# Reading the interface of a minibinder against a cupin domain protein

The target was a bacterial cupin domain protein.

Target sequence: MSIPHAAAGVAANLQSPDELLPEAETFVLVKNESFEAIRMAVRKDCEVCHNHHVPGPITIQCLKGCVALTAYGETHSLKSNQWTFLPGGVPHTINGVEDSLVLLTIIFREGKGARHDNVGY

Starting binder sequence: LNVEDANEKDLIELLEEYVKTDDEKIEKKILKIGRKAVKKREEIRKVAKKELEKLDKKYADDDEKAAAVMRMHAVVMNAIQEAARKEKYELNQ

The predicted pose of the binder on its target:
């Protein structure tokens, strides 16, 4: 069964009203040909990504709590309602400064059309 | 049974299998290993970190699988951290 987790054009809750932050889980909000969006939980004092990278650009929004983002050799906090992005291929590390929720959007490269490139020249 | 007392080798195999298949049943097995990591918890954390870094390099040019590795970083590390918190709470009681 092919499953988009969110319906296109329909509002989705990023946090349930009764969801307790220390118990929050990570789930895929949507995954399609163009991008994947993840509501990611990050536990306090937990390094959930260490020097990780993806080929396409990403955006990172802190929804609740605070995470430390390390990229380009520098570490900056990302507090609730703060947002940033990284180009494709940039290594990054995400640490929980406190129990946090993050909306992570991963943009897939047009290279997903490599089959189309072969056909389309 | 092996599901209840996972070892480092099982975790390594399950991590790559998850990245290849995106199989929710495998994710649940990985979660169980992280949540039950009572003995040698820091060794299991190091093994998971090392394997995930290997998978990150292996699938660096595959957009969908790289995203799966990123998701599994969060799933595994959070699960191990949850076990550490529960152990600390129980010792203080």

All structures and effects described here were computed, not measured in an experiment.

## Helices 3 and 4 against the target's strands and loops

The first candidate combined K49W and H73L. On the binder, K49 in helix 3 had formed a salt bridge with target E47 and rested against H50, while H73 in helix 4 had touched target C49. In terms of predicted binding, the pair was neither a gain nor a loss, so the starting design remained the running best. W49 still met target H50, and L73 lay against target H52. The E47 salt bridge therefore looked dispensable, at least in this pairing.

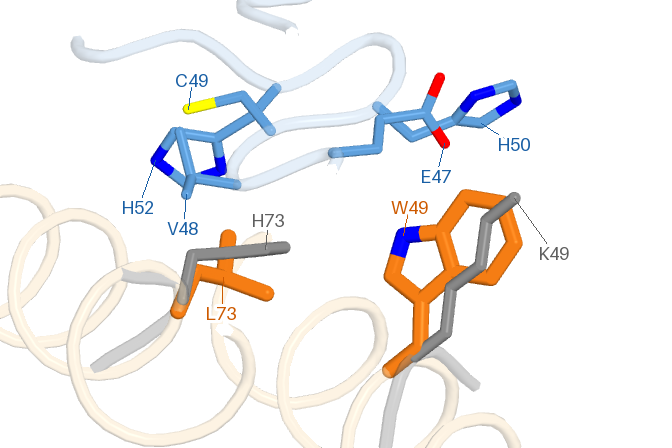
H73L and K49W near target E47, C49, H50 and H52, with old side chains in gray, new ones in orange and target residues in blue. Here and below, any dashes link polar atoms that lie close in one sampled model; the text goes by what most predictions agree on, which may be fewer bonds.

Next came E53L and R71V. Binder E53 had grazed target H50, whereas R71 had lain across target V28, E36 and I38, pairing with E36 close to the like-charged K31. The computed effect on binding was neutral, and neither was kept. L53 settled against target H50, and V71 reached only target I38. New packing and relief from repulsion may have offset the lost salt bridge.

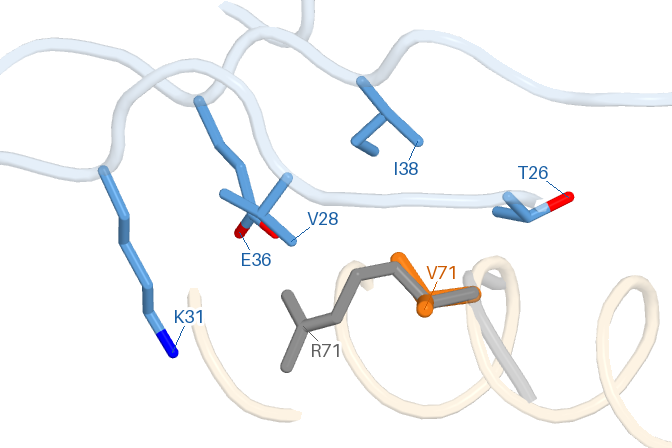
R71V beside target V28, K31, E36 and I38.

N78Y and R85G sat farther along helix 4. N78 had hydrogen-bonded to the target backbone at A41 and R43, and R85 had paired with target D99 while lying against R43. Had these been adopted, the target would be expected to be held more weakly. No reliable binding pose emerged. Tyrosine may have been too large to replace the amide, or glycine may have loosened the helix.

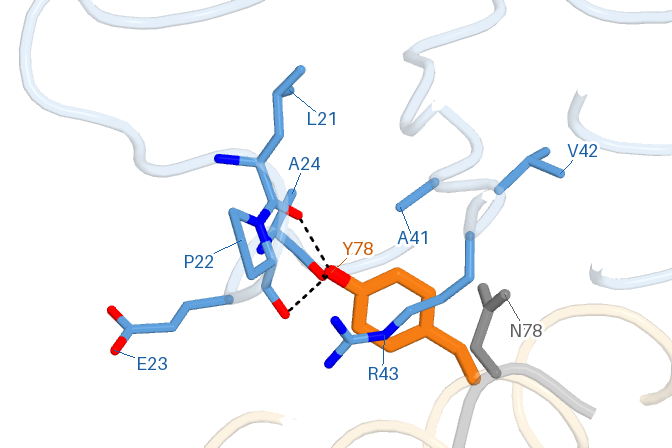
N78Y near target P22, A41, V42 and R43.

M77Q changed a helix 4 residue that had only brushed target C46, E47 and V48. With it, the model suggested, the binder might well bind just as before, and methionine stayed. Q77 leaned on target V48 while a few contacts elsewhere dropped away. This marginal site apparently tolerated either a polar or a nonpolar chain.

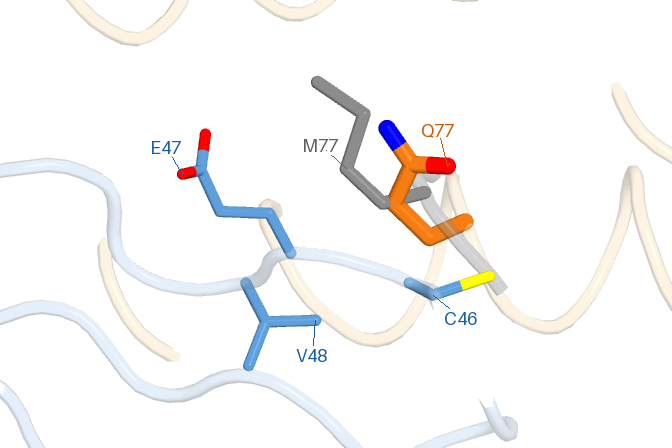
M77Q alongside target C46, E47 and V48.

A74G was paired with R85Y. A74 had nestled against target M40 and V48, and R85 had bridged to target D99. The variant was predicted to keep the affinity of the running best and was set aside. G74 scarcely reached its neighbors and Y85 found no lasting partner, although binder A67 now met target F108. Neither original side chain appeared essential.

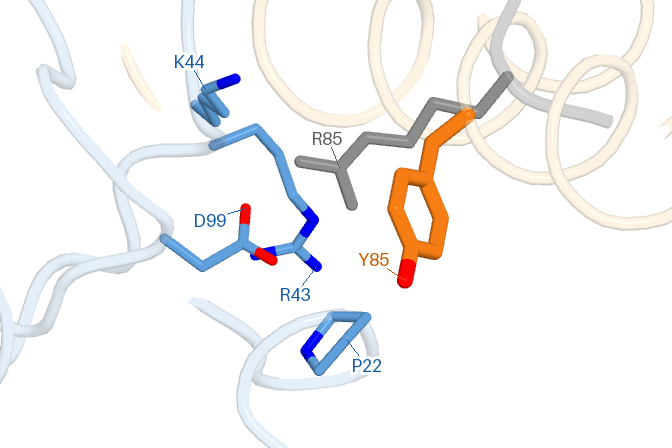
R85Y near target R43, K44 and D99.

## Around the start of helix 4

A60V and V69Y altered a loop alanine that had skimmed target H53 and P55, and a helix 4 valine that had touched target H52. For predicted binding, this was a step backward from the running best. The complex could not be placed with confidence. Crowding by the tyrosine ring was plausible, but the two substitutions were not tested apart.

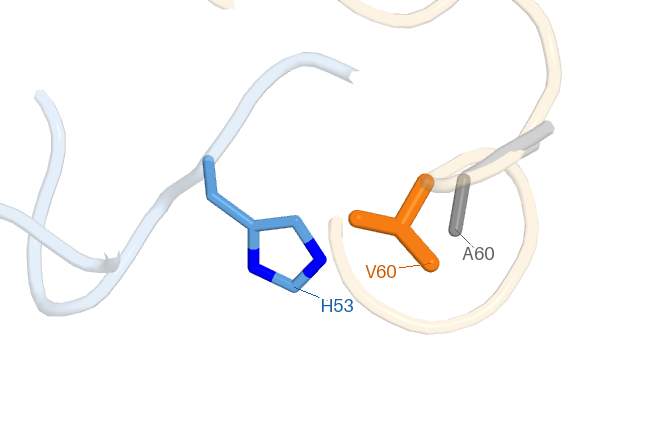
A60V next to target H53.

D63M replaced an aspartate at the start of helix 4. D63 had sat against target P55, F108, R109 and K112, engaging R109 through both a salt bridge and a hydrogen bond to its backbone. The modelled effect on binding was negative. There was no trustworthy pose to inspect, but methionine could reproduce neither the charge nor the strong hydrogen bonding, which probably mattered.

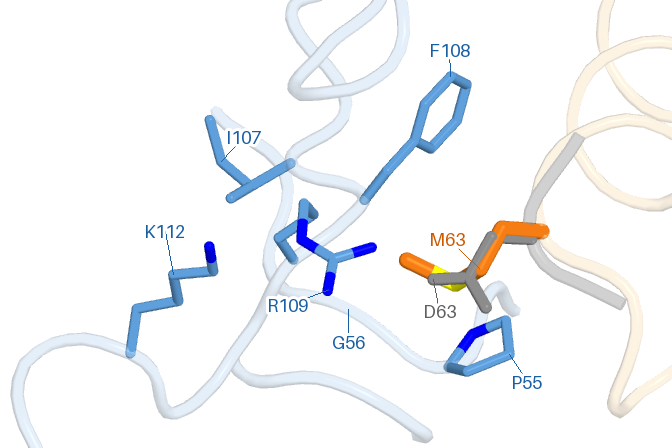
D63M among target P55, F108, R109 and K112.

M70I came about two turns along the helix, where methionine had reached target C49, H52, H92 and L104. With this substitution adopted, the target was expected to be held more tightly, and the candidate became the running best. I70 rested on target H52 and V54. New hydrogen bonds joined binder D56 to the backbone of target H53, and the backbone of binder A74 to that of target V48. The shorter, branched side chain may have let the helices seat better against that loop.

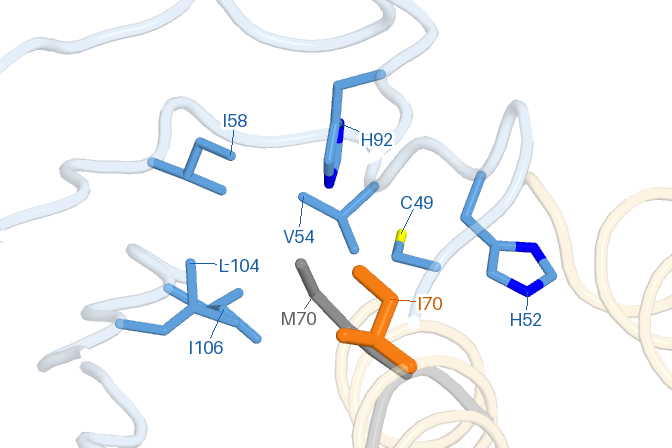
M70I among target C49, H52, V54, H92 and L104.

On that background, D63L removed the aspartate that had gripped target R109. The prediction was that the binder might well bind less avidly, so D63 stayed. Leucine still touched target P55 and F108 but let go of R109 and K112, and binder D61 also lost its bonds to target R109. Leucine is close to aspartate in shape, which pointed to the carboxylate as the important feature.

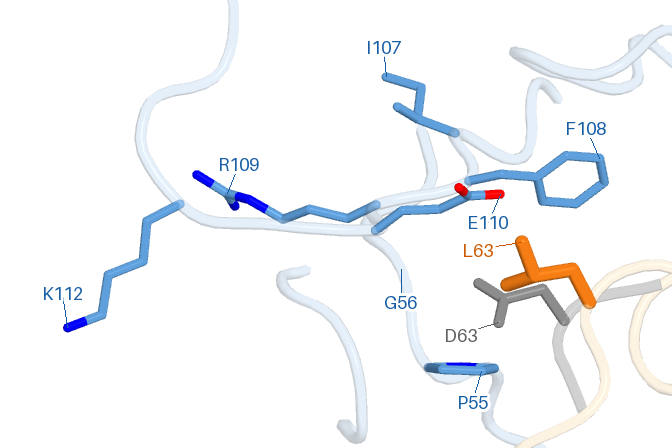
D63L facing target P55, F108, R109 and K112.

D56Q and A66S followed. D56 in helix 3 had hydrogen-bonded to target H52 and H53, and A66 in helix 4 had touched target V54. The variant was predicted to gain affinity, and both substitutions joined M70I in the running best. Q56 kept the bonds to target H53 but only rested against H52, while S66 stayed on target V54. Binder V69 and R71 regained contact with target H52 and I38, respectively. A subtle reseating may have helped, though neither substitution could be credited alone.

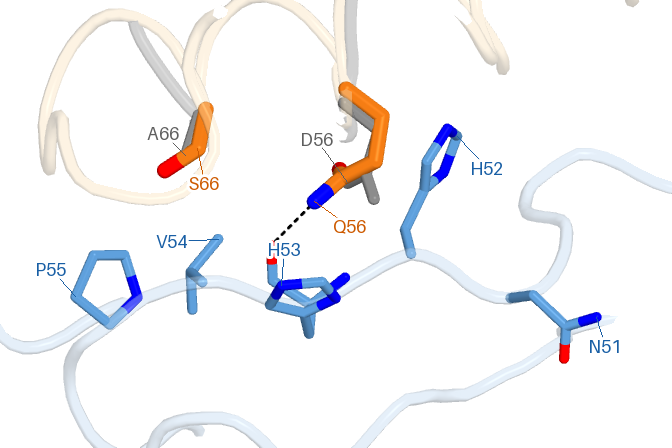
D56Q and A66S along target H52, H53, V54 and P55.

## The binder's loops and their charged partners

D22Y changed a loop aspartate that had formed a salt bridge with target K31. In terms of computed binding, it was a large step backward. Tyrosine lay against the lysine without balancing its charge, and binder R71 lost its salt bridge to target E36. D22 may have steadied this whole cluster of charges.

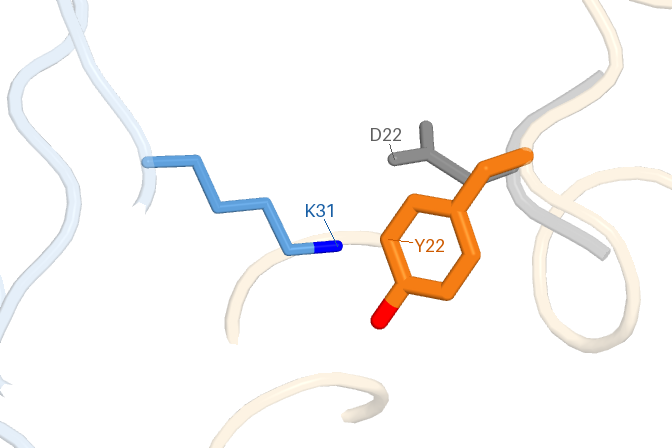
D22Y beside target K31.

L52Y, D63W and A67Y introduced aromatic rings together. L52 had lightly touched target H52, D63 had held target R109, and A67 had grazed target E36, V54 and I106. Their predicted effect on binding was strongly negative, and no dependable pose was found. Losing D63 had already proved costly, and the added bulk may have compounded that loss.

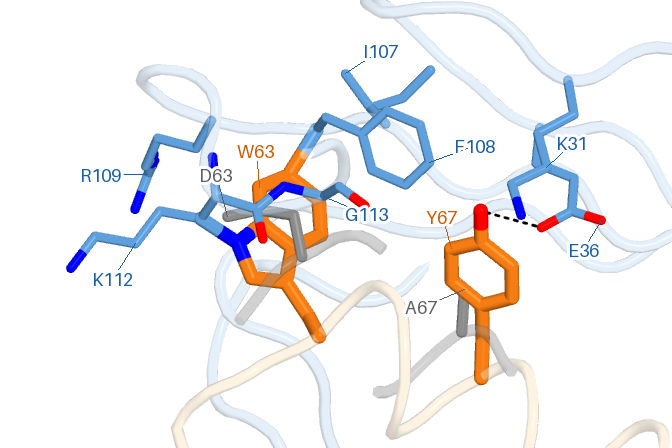
D63W and A67Y near target K31, E36, F108 and R109.

D61E was combined with Q81A. Loop residue D61 had bound target R109 by a salt bridge and a backbone hydrogen bond. Q81 in helix 4 had touched target R43 and C46 and bonded to the backbone of K44. Had the pair been adopted, the modelled grip on the target would have been about equally tight, so the running best stood. E61 preserved both links, and A81 kept the packing without the hydrogen bond, which was apparently expendable.

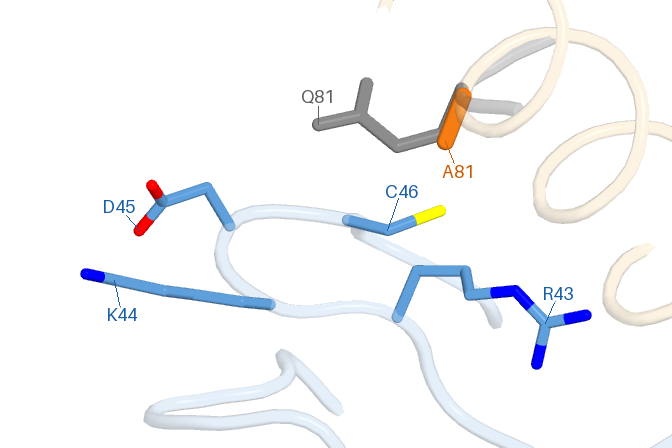
Q81A against target R43, K44 and C46.

D22Y returned with E24N. D22 had paired with target K31, and E24 in helix 2 had hydrogen-bonded to target S2. With these substitutions, the binder was predicted to bind far less avidly. Y22 hardly reached the lysine, N24 had no stable contact, and binder R71 again lost its bridge to target E36. A new salt bridge from binder E64 to target K31 seemingly could not replace the one from D22.

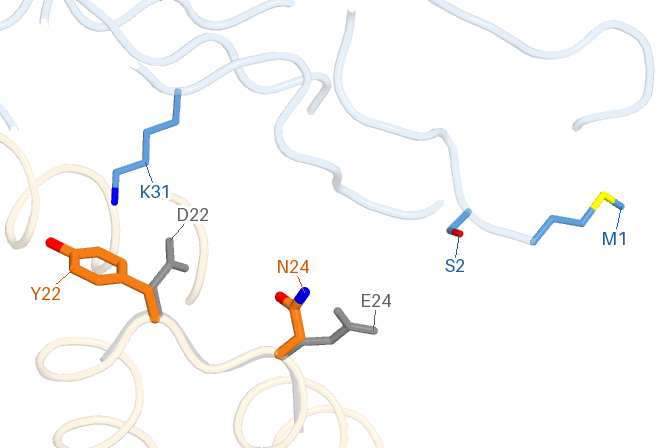
D22Y and E24N with target M1, S2 and K31.

## Across helices 2, 3 and 4

Another candidate joined K49E to D61E. K49 had met target E47 and H50, and D61 had held target R109. The variant was computed to lose affinity. E61 again kept its bonds, but E49 made no persistent contact, and the backbone bond between binder A74 and target V48 disappeared. Since tryptophan at binder position 49 had been tolerated in an earlier pairing, repulsion from target E47 was a likelier cause than the missing salt bridge alone.

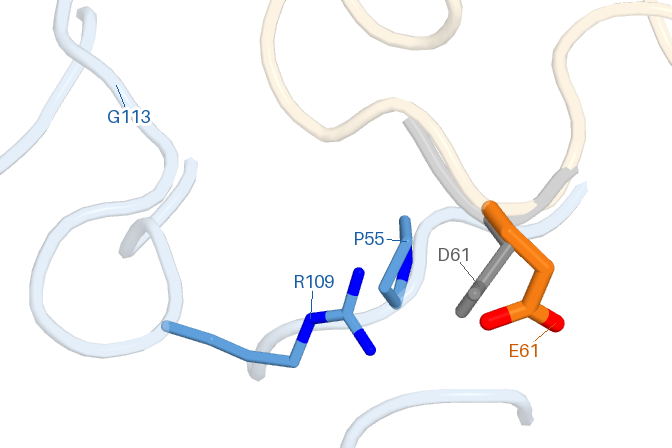
D61E near target P55, R109 and G113.

K28L, D62P and A74G came together. K28 in helix 2 and loop residue D62 had only skimmed target M1 and P55, respectively, while A74 had sat on target M40 and V48. For predicted binding, the set fell far behind the running best. Its pose was too uncertain for contacts to explain why. A74G had been tolerated in another combination, so one possibility was that proline distorted the turn between binder D61 and D63.

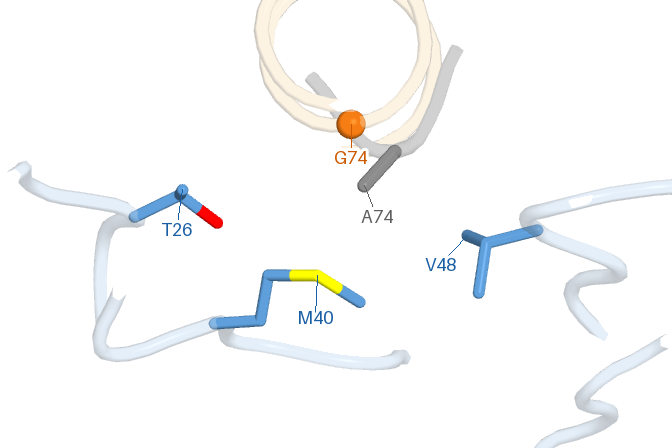
A74G opposite target T26, M40 and V48.

L31Q, S66V and R85Q spanned helices 2 and 4. Binder L31 had lacked a regular partner, S66 had touched target V54, and R85 had paired with target D99 near the like-charged R43. The computed effect on binding was positive, and all three were carried forward. Q31 hydrogen-bonded to target E25, V66 stayed on target V54, and Q85 bonded to the backbone of target K44. Binder H73 gained a bond to the backbone of target V48, while Q56 and V69 gave up some contacts with the target's histidines. New hydrogen bonds, better nonpolar packing and less repulsion could each have contributed.

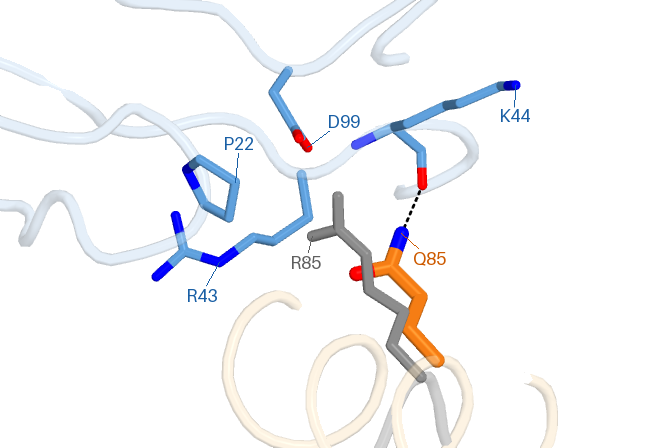
R85Q beside target R43, K44 and D99.

## The interface as a whole

The best design carried L31Q, D56Q, A66V, M70I and R85Q. It was predicted to bind far better than the start, through a confidently modelled interface.

Final binder sequence: LNVEDANEKDLIELLEEYVKTDDEKIEKKIQKIGRKAVKKREEIRKVAKKELEKLQKKYADDDEKVAAVIRMHAVVMNAIQEAAQKEKYELNQ

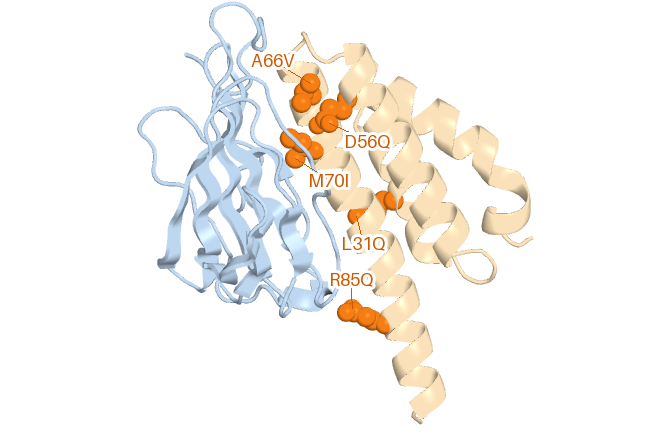
The final complex, with the target in pale blue, the binder in pale orange and side chains that differ from the start as orange spheres.

Most clearly, the predictions favored keeping the binder's acidic anchors, D22 opposite target K31 and D63 opposite target R109. Nearby, binder position 61 reached that arginine with either acidic residue.

Against target H52 and V54, they favored compact nonpolar side chains, with I70 supported on its own and V66 only as part of a group. Around these, the favored design used neutral amides for hydrogen bonding: Q31 to target E25, and Q56, N78 and Q85 to the target backbone. Binder positions 71, 77 and 81 appeared more forgiving.

The predictions disfavored hydrophobic or aromatic replacements for either anchor. On the less direct evidence of combined substitutions, they also argued against a negative charge at binder position 49, proline at 62, and bulky rings at 67, 69 or 78 on the contact face of helix 4.